# A nanobody against the ligand-binding domain of a TetR/AcrR family regulator

The nanobody covered a largely helical patch on the C-terminal ligand-binding domain of a TetR/AcrR family transcriptional regulator from Actinomycetes. The patch centred on the end of a helix, where glycine, valine and alanine lay among arginines, and extended to a nearby proline and adjoining loops. All structures and binding outcomes described here were computed, not measured.

Target sequence: MAAYRRLATTAPLPDTGTLRGDVLELLRGANRHWSSPLGAILRELLSAAGGATDFLAQLQDRSGEAAAAPWLTVLGRAVARGEVAPEALHPRVATVAVVLLRNEFVVRGVPTAPDDVLVEITDEVYLPLVRSRGTAPG

Starting nanobody: QVQLVESGGALVQPGGSLRLSCAASGFLVSEAVVRWYRQAPGKEREWVAGMLGSLSIPSYEDSVKGRFTISRDDARNTVYLQMNSLKPEDTAVYYCNVEIGRDYWGQGTQVTVSS

Structure prediction before any mutation:
């Protein structure tokens, strides 16, 4: 966990000027992580457990909290520039894209997610969800 | 009633600095999304900087990063835009915008950067 926290705090967050660009870059980074040799080991452990064990569930939960901060920051910047409404700032909304990507690795067992799957998650799920949480007056 | 009053716009030489203020009443700036926009003559209004008050997350347009800083004073319920290293391209009317339930706008303050 210490090495994970160090990597998470030293990696630059994407700042492409748009939410879409930032989300795609975050997903591509996560995809590289889960496709790495460490990611392959973790997928094998999850597969062998036949579902989440207490240990693996705790690892996923703590990794989820650490991963949530980049997503909240990226989404918060989008709110600050007026791209999406403040109502989009919900922890489950902010992280739904990475949860869907994790499903590709953990449940579907892919060795890597194709980039068009990342685009699909972004364009068909994430962006419509966050944009639908607008504050349009009554 | 929500009211926003900008001040601090002035004529300044290139390389100079200004601090714009936006005094707010009727709500807490710490609970709002506060933003600065600017509009140069003959151009569309453009976003400059913003701050998500509840998490204190600032964001900046690329051309002002490193030169402008958005901040707030919660005791005075006031938002600031510190503008350093000003360029002629920064000449514009600067507007304070607040989103809390809906958008509210100030009247604007003129910044002119000229030799």
């Amino acid at each position: 966990m210490a090495a994970y926290r160090r990597l998470a705090t030293t990696a630059p967050l994407p700042d492409t000027g748009t939410l879409r660009g930032d989300v795609l870059e975050l997903l591509r980074g996560a995809n590289r992580h889960w496709s790495s040799p460490l990611g392959a080991i973790l997928r094998e452990l999850l597969s062998a457990a036949g579902g989440a064990t207490d240990f693996l569930a705790q690892l996923q939960d703590r990794s989820g909290e650490a991963a949530a901060a980049p997503w909240l920051t990226v989404l918060g910047r989008a709110v600050a520039r007026g791209e999406v409404a403040p109502e989009a700032l919900h922890p489950r909304v902010a992280t739904v894209a990475v949860v869907l990507l994790r499903n590709e690795f953990v449940v579907r067992g892919v060795p890597t997610a194709p980039d068009d799957v990342l685009v699909e998650i972004t364009d068909e799920v994430y962006l419509p969800l966050v944009r639908s949480r607008g504050t349009a007056p009554g | 009633q929500v009211q926003l009053v900008e001040s601090g716009g002035a004529l300044v030489q290139p390389g100079g600095s200004l601090r714009l203020s936006c005094a707010a009443s009727g709500f807490l700036v710490s609970e709002a999304v506060v933003r600065w926009y600017r509009q140069a003559p003959g151009k569309e209004r453009e976003w400059v900087a913003g701050m998500l008050g509840s998490l204190s997350i600032p964001s900046y347009e690329d051309s002002v990063k490193g030169r402008f800083t958005i901040s707030r004073d919660d005791a005075r319920n006031t938002v600031y835009l510190q503008m350093n290293s000003l360029k002629p391209e920064d000449t514009a009317v600067y507007y304070c915008n607040v989103e809390i339930g809906r958008d509210y706008w100030g009247q604007g303050t003129q910044v002119t950067v000229s030799s």

Residues are numbered sequentially along each chain, not by an antibody scheme. At the start, the binder's Arg35 and Trp47 formed hydrogen bonds to the target backbone around Ala80, and its Lys65 made a salt bridge with target Asp15. Each design was made from the best so far, called the incumbent, and compared with it.

1. The replacements Gly50→Asn + Gly101→Leu added side chains to two binder loops. Gly50, in CDR2, had grazed target Ala80, while Gly101, in CDR3, had no stable contact. The design was predicted to bind far worse and could not be placed reliably on the target. Crowding near Ala80 was a possible cause, although the effects of the two replacements could not be separated.

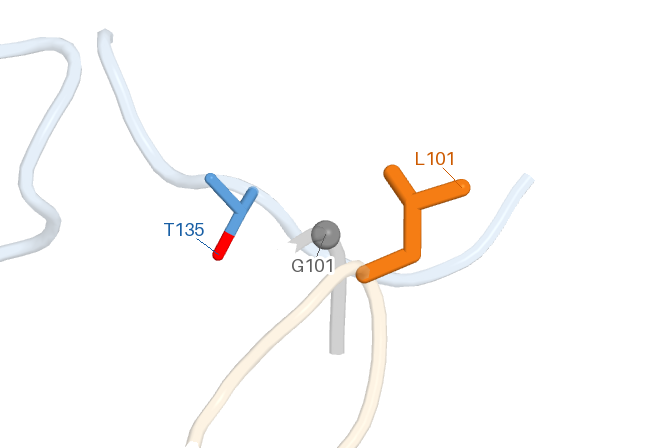
Gly101→Leu is overlaid on the incumbent's pose near target Thr135, with the old residue gray, the new side chain orange and the target blue. In every panel, a dashed line is a polar contact in that particular model; only those that persist from model to model count as bonds in the text.

2. Ile57→Met + Ser59→Thr altered CDR2, where Ile57 lay against target Gly76 and Arg77, and Ser59 also met Arg77. Predicted affinity decreased sharply, and no dependable binding arrangement emerged. Both replacements were chemically mild, which suggested that at least one of these positions was sensitive to side-chain shape.

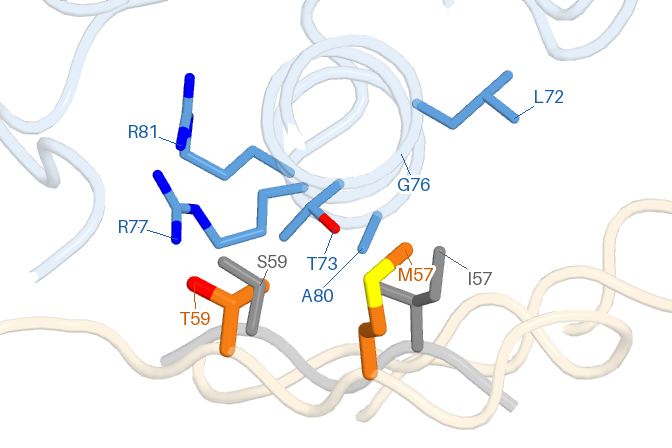
Ile57→Met + Ser59→Thr is shown with target Leu72, Thr73, Gly76, Arg77, Ala80 and Arg81.

3. Leu52→Arg + Pro58→Glu introduced charges into CDR2. Leu52 had rested on target Leu89, and Pro58 had only brushed target Arg77. By the model, this design was much less likely to bind, and its position on the target was uncertain. Arginine would plausibly be a poor partner for the nonpolar Leu89, but the glutamate may also have contributed.

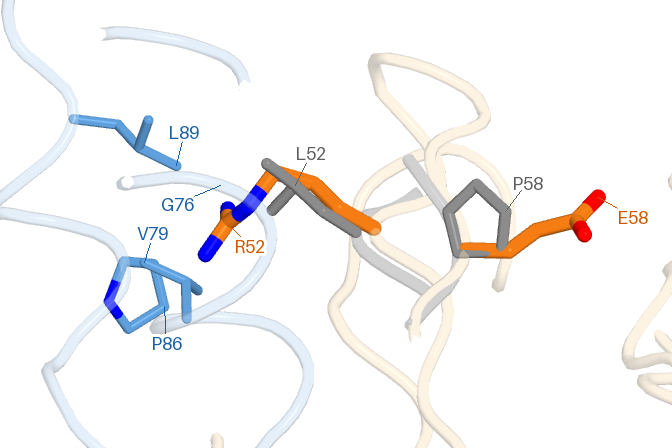
Leu52→Arg + Pro58→Glu is overlaid on the incumbent's pose beside target Gly76, Val79, Pro86 and Leu89.

4. Ser56→Ala + Pro58→Thr changed a CDR2 serine with no lasting target contact and the proline that brushed target Arg77. The design was predicted to bind better and became the incumbent. Ala56 still had no regular partner, and Thr58 touched Arg77 just as lightly, so the contacts did not explain the gain. A change in the loop's preferred shape was possible, through either replacement or both.

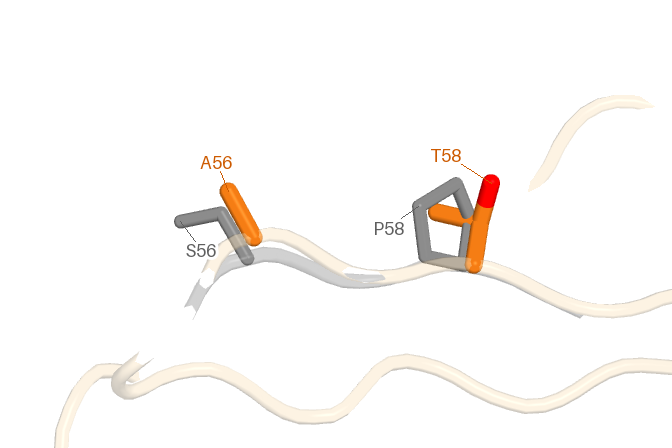
Ser56→Ala + Pro58→Thr is shown, with no target residue near enough to draw.

5. Val33→Thr + Ser59→Arg replaced a CDR1 valine that sat against target Val79 and the serine beside target Arg77. Predicted affinity fell steeply, leaving no trustworthy model of the complex. Threonine may have spoiled a nonpolar contact with its hydroxyl group, or the new arginine may have brought too much bulk and like charge close to Arg77.

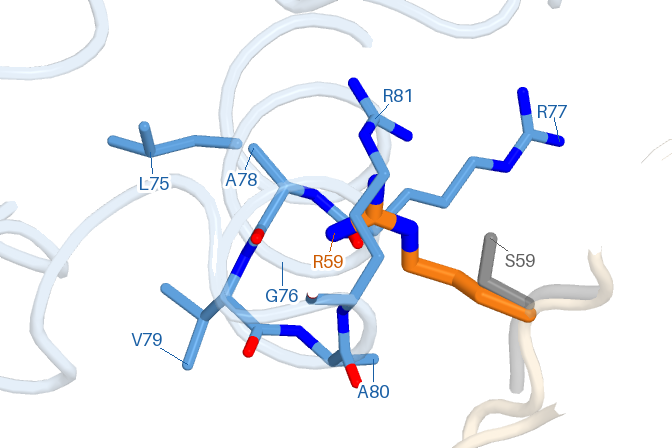
Ser59→Arg is overlaid on the incumbent's pose along target Leu75 through Arg81.

6. Gly53→Ser added a small side chain at a CDR2 position that made no persistent contact with the target. Predicted affinity increased, and Ser53 was carried forward with Ala56 and Thr58. The serine gained no stable contact that could account for this. Because serine permits fewer backbone conformations than glycine, it may have steadied the loop.

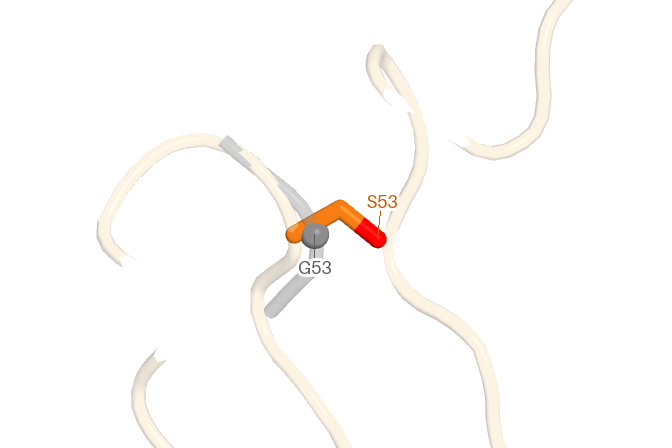
Gly53→Ser is shown, with the target too distant to appear.

7. Val33→Trp + Ser59→Leu put larger hydrophobic residues at two contact positions. Val33 had touched target Val79 and Pro86, and Ser59 had touched target Arg77. The model judged the design far less likely to bind and found no convincing placement for it. Added nonpolar surface generally helps only where it fits, and one or both side chains probably lacked room.

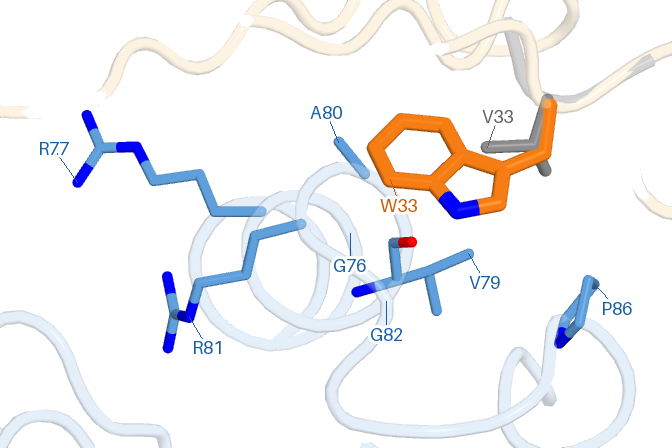
Val33→Trp is overlaid on the incumbent's pose among target residues including Val79, Ala80 and Pro86.

8. Leu52→Thr shortened a CDR2 side chain that, in the incumbent, contacted target Gly76 and Leu89. This design was more likely to bind, by the model, and took over as incumbent. Thr52 kept both contacts and also met target Val79 and Ala80. The compact, branched residue probably let the loop settle more closely against the helix.

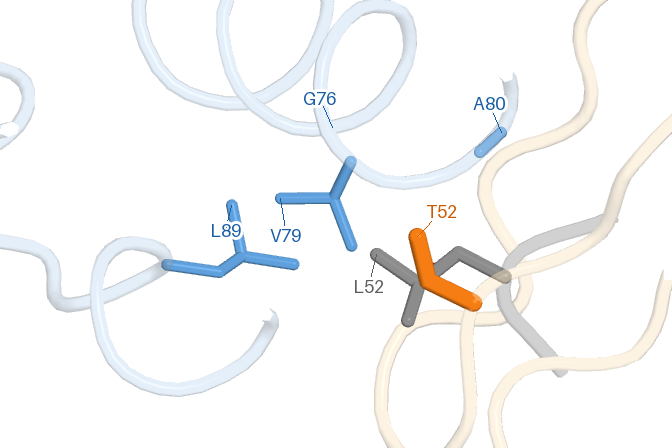
Leu52→Thr is shown with target Gly76, Val79, Ala80 and Leu89.

9. Ser59→Met, made alone, lengthened the CDR2 side chain lying against target Arg77. The result was predicted to bind far worse, with no reliable pose from which to read contacts. Methionine is uncharged, so limited space or the loss of the serine hydroxyl seemed the likely cause. A size limit would also fit the earlier designs that placed threonine, arginine or leucine here.

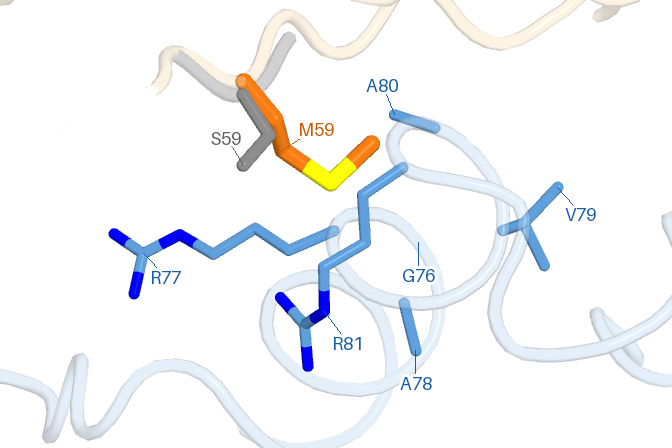
Ser59→Met is overlaid on the incumbent's pose along target Gly76 through Arg81.

10. Met51→Trp placed a large aromatic residue at a CDR2 position in marginal contact with target Ala80. Predicted affinity decreased, and Met51 was retained. Trp51 itself still only grazed Ala80, but the neighbouring binder residue Thr52 lost its packing against target Ala80 and Leu89 and gained hydrogen bonds to the backbone of target Gly76 and Ala80. The ring apparently shifted the loop, and the new bonds seemed not to compensate for the lost fit.

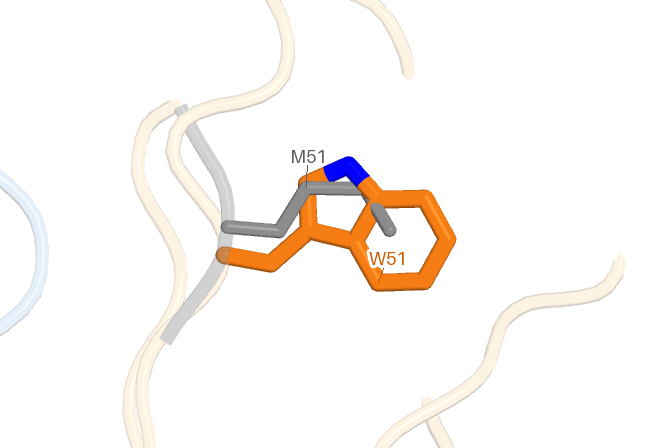
Met51→Trp is shown, with no target residue within drawing range.

11. Glu31→Lys reversed the charge of a CDR1 residue that had no consistent partner on the target. Predicted affinity was essentially unchanged, so the incumbent stood. Lys31 likewise made no lasting contact, which suggested that charge mattered little at this position.

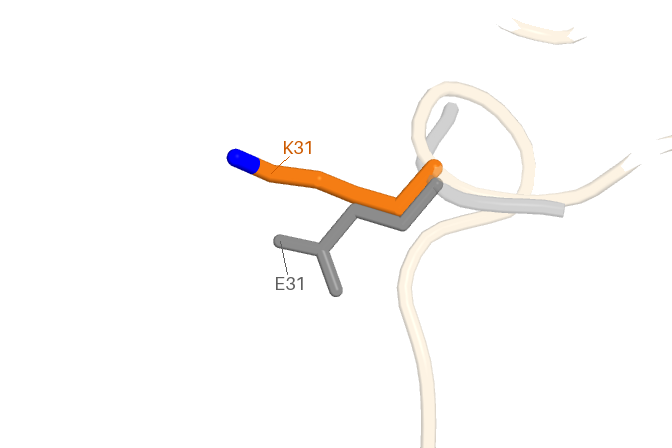
Glu31→Lys is shown without target residues, none being close enough.

12. Arg35→Tyr replaced the CDR1 residue that hydrogen-bonded to the backbone of target Val79 and Ala80. A large decrease in predicted affinity followed, and the binding geometry became uncertain. Carbonyl groups at the end of a helix lack their usual partners, and arginine can donate hydrogen bonds to several at once. Tyrosine, with one hydroxyl on a rigid ring, probably could not do the same.

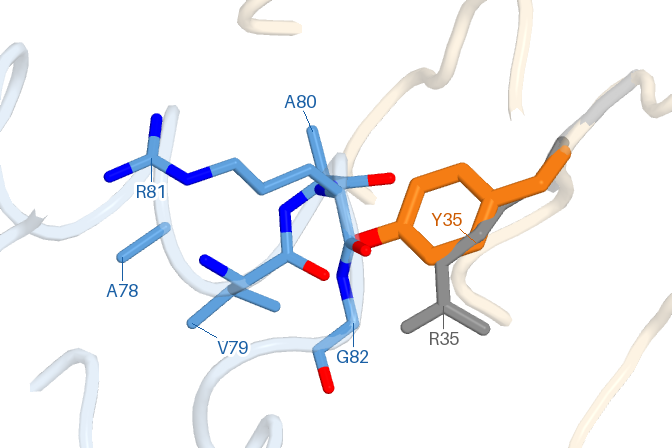
Arg35→Tyr is overlaid on the incumbent's pose beside target Ala78 through Gly82.

13. Gly50→Arg + Thr52→Val changed the glycine that skimmed target Ala80 and the threonine that met target Gly76, Val79, Ala80 and Leu89. The design was predicted to bind much worse and had no well-defined position on the target. Valine resembles threonine in shape, making the bulky arginine the likelier cause, although a role for the lost hydroxyl could not be excluded.

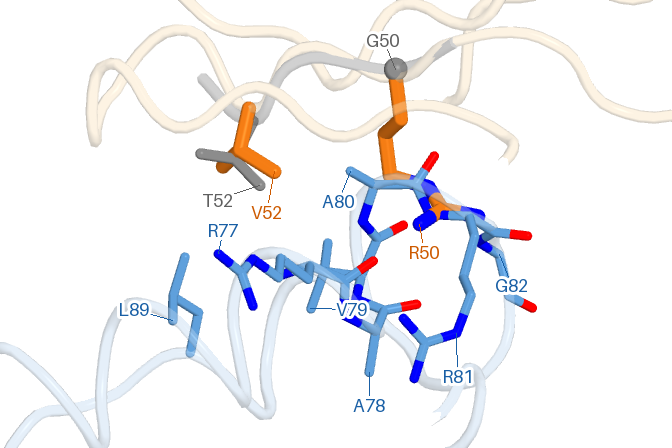
Gly50→Arg + Thr52→Val is overlaid on the incumbent's pose with target Arg77 through Gly82 and Leu89.

14. Gly50→Ser + Ser59→Asn modestly enlarged the CDR2 residues next to target Ala80 and Arg77, respectively. Binding became far less likely, by the model, and no new contacts could be assigned with confidence. Even a few extra atoms appeared to be too many at one or both positions.

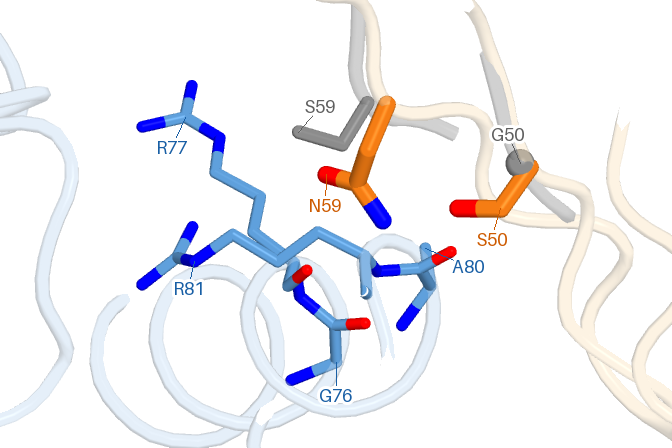
Gly50→Ser + Ser59→Asn is overlaid on the incumbent's pose with target Gly76, Arg77, Ala80 and Arg81.

15. Val33→Lys + Leu55→His exchanged two hydrophobic residues for polar ones. Val33 had leaned on target Val79 and Pro86, and Leu55, in CDR2, on target Leu72. Predicted affinity dropped greatly, and the model settled on no credible complex. Disrupted nonpolar packing was the probable reason, but either replacement could have been responsible.

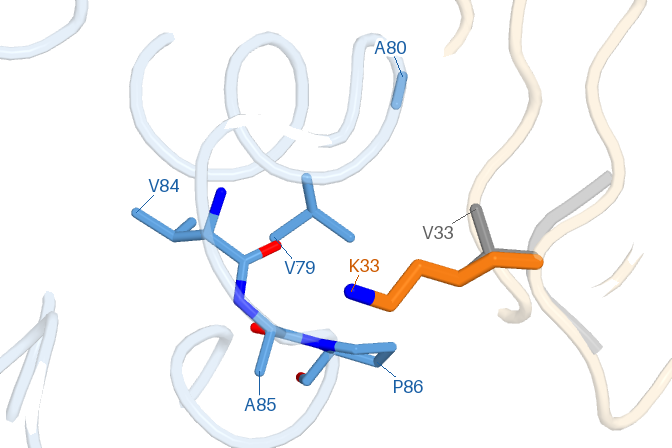
Val33→Lys is overlaid on the incumbent's pose near target Val79, Ala80, Val84, Ala85 and Pro86.

16. Gly50→Glu changed only the CDR2 glycine in light contact with target Ala80. The design was predicted to bind far worse and lacked a secure placement. The glutamate's charge may have been unfavorable, but lack of space would also fit the designs carrying asparagine, arginine or serine here. Glycine probably mattered because it left room for the target helix.

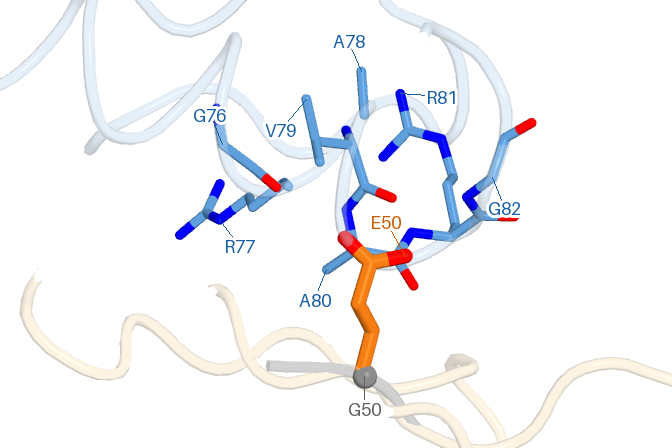
Gly50→Glu is overlaid on the incumbent's pose along target Gly76 through Gly82.

The best design overall was design 8, which carried Leu52→Thr + Gly53→Ser + Ser56→Ala + Pro58→Thr, all in CDR2. It was predicted to bind far better than the starting nanobody, although confidence in its modelled interface was only moderate.

Final nanobody: QVQLVESGGALVQPGGSLRLSCAASGFLVSEAVVRWYRQAPGKEREWVAGMTSSLAITSYEDSVKGRFTISRDDARNTVYLQMNSLKPEDTAVYYCNVEIGRDYWGQGTQVTVSS

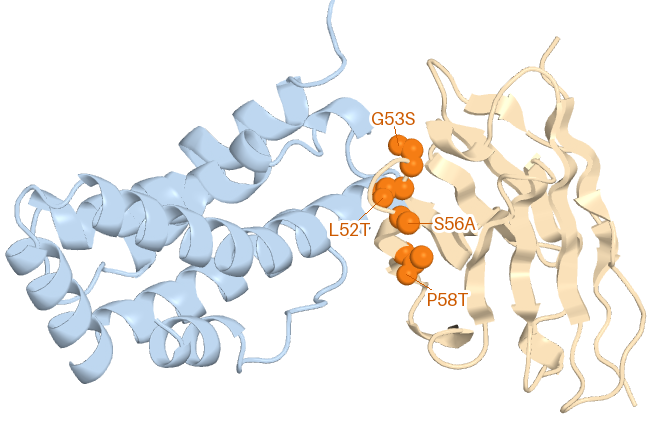
The whole final complex is shown with the target pale blue, the binder pale orange and the side chains that differ from the start as orange spheres.

The predictions favored a binder that fitted closely around the end of the target helix. Binder Arg35 supplied hydrogen bonds to the backbone of target Val79 and Ala80, and tyrosine was no substitute. Small binder residues suited the helix face: glycine at 50, serine at 59, and threonine in preference to leucine at 52. Around them, the binder's medium-sized nonpolar Val33, Leu55 and Ile57 covered target Val79 and Pro86, Leu72, and Gly76 and Arg77, respectively, although none was replaced alone. Binder Trp47 against target Ala80 and Arg81, Lys65 paired with target Asp15, and Glu99 against target Pro86 completed the interface and were never varied.

The predictions also favored Ser53 and the pair Ala56 and Thr58 in the binder, perhaps for their effect on loop shape. They argued against added bulk at binder positions 50, 51 and 59, against giving up Arg35, and, less conclusively, against polar or oversized replacements for Val33 and charges facing the target's nonpolar residues.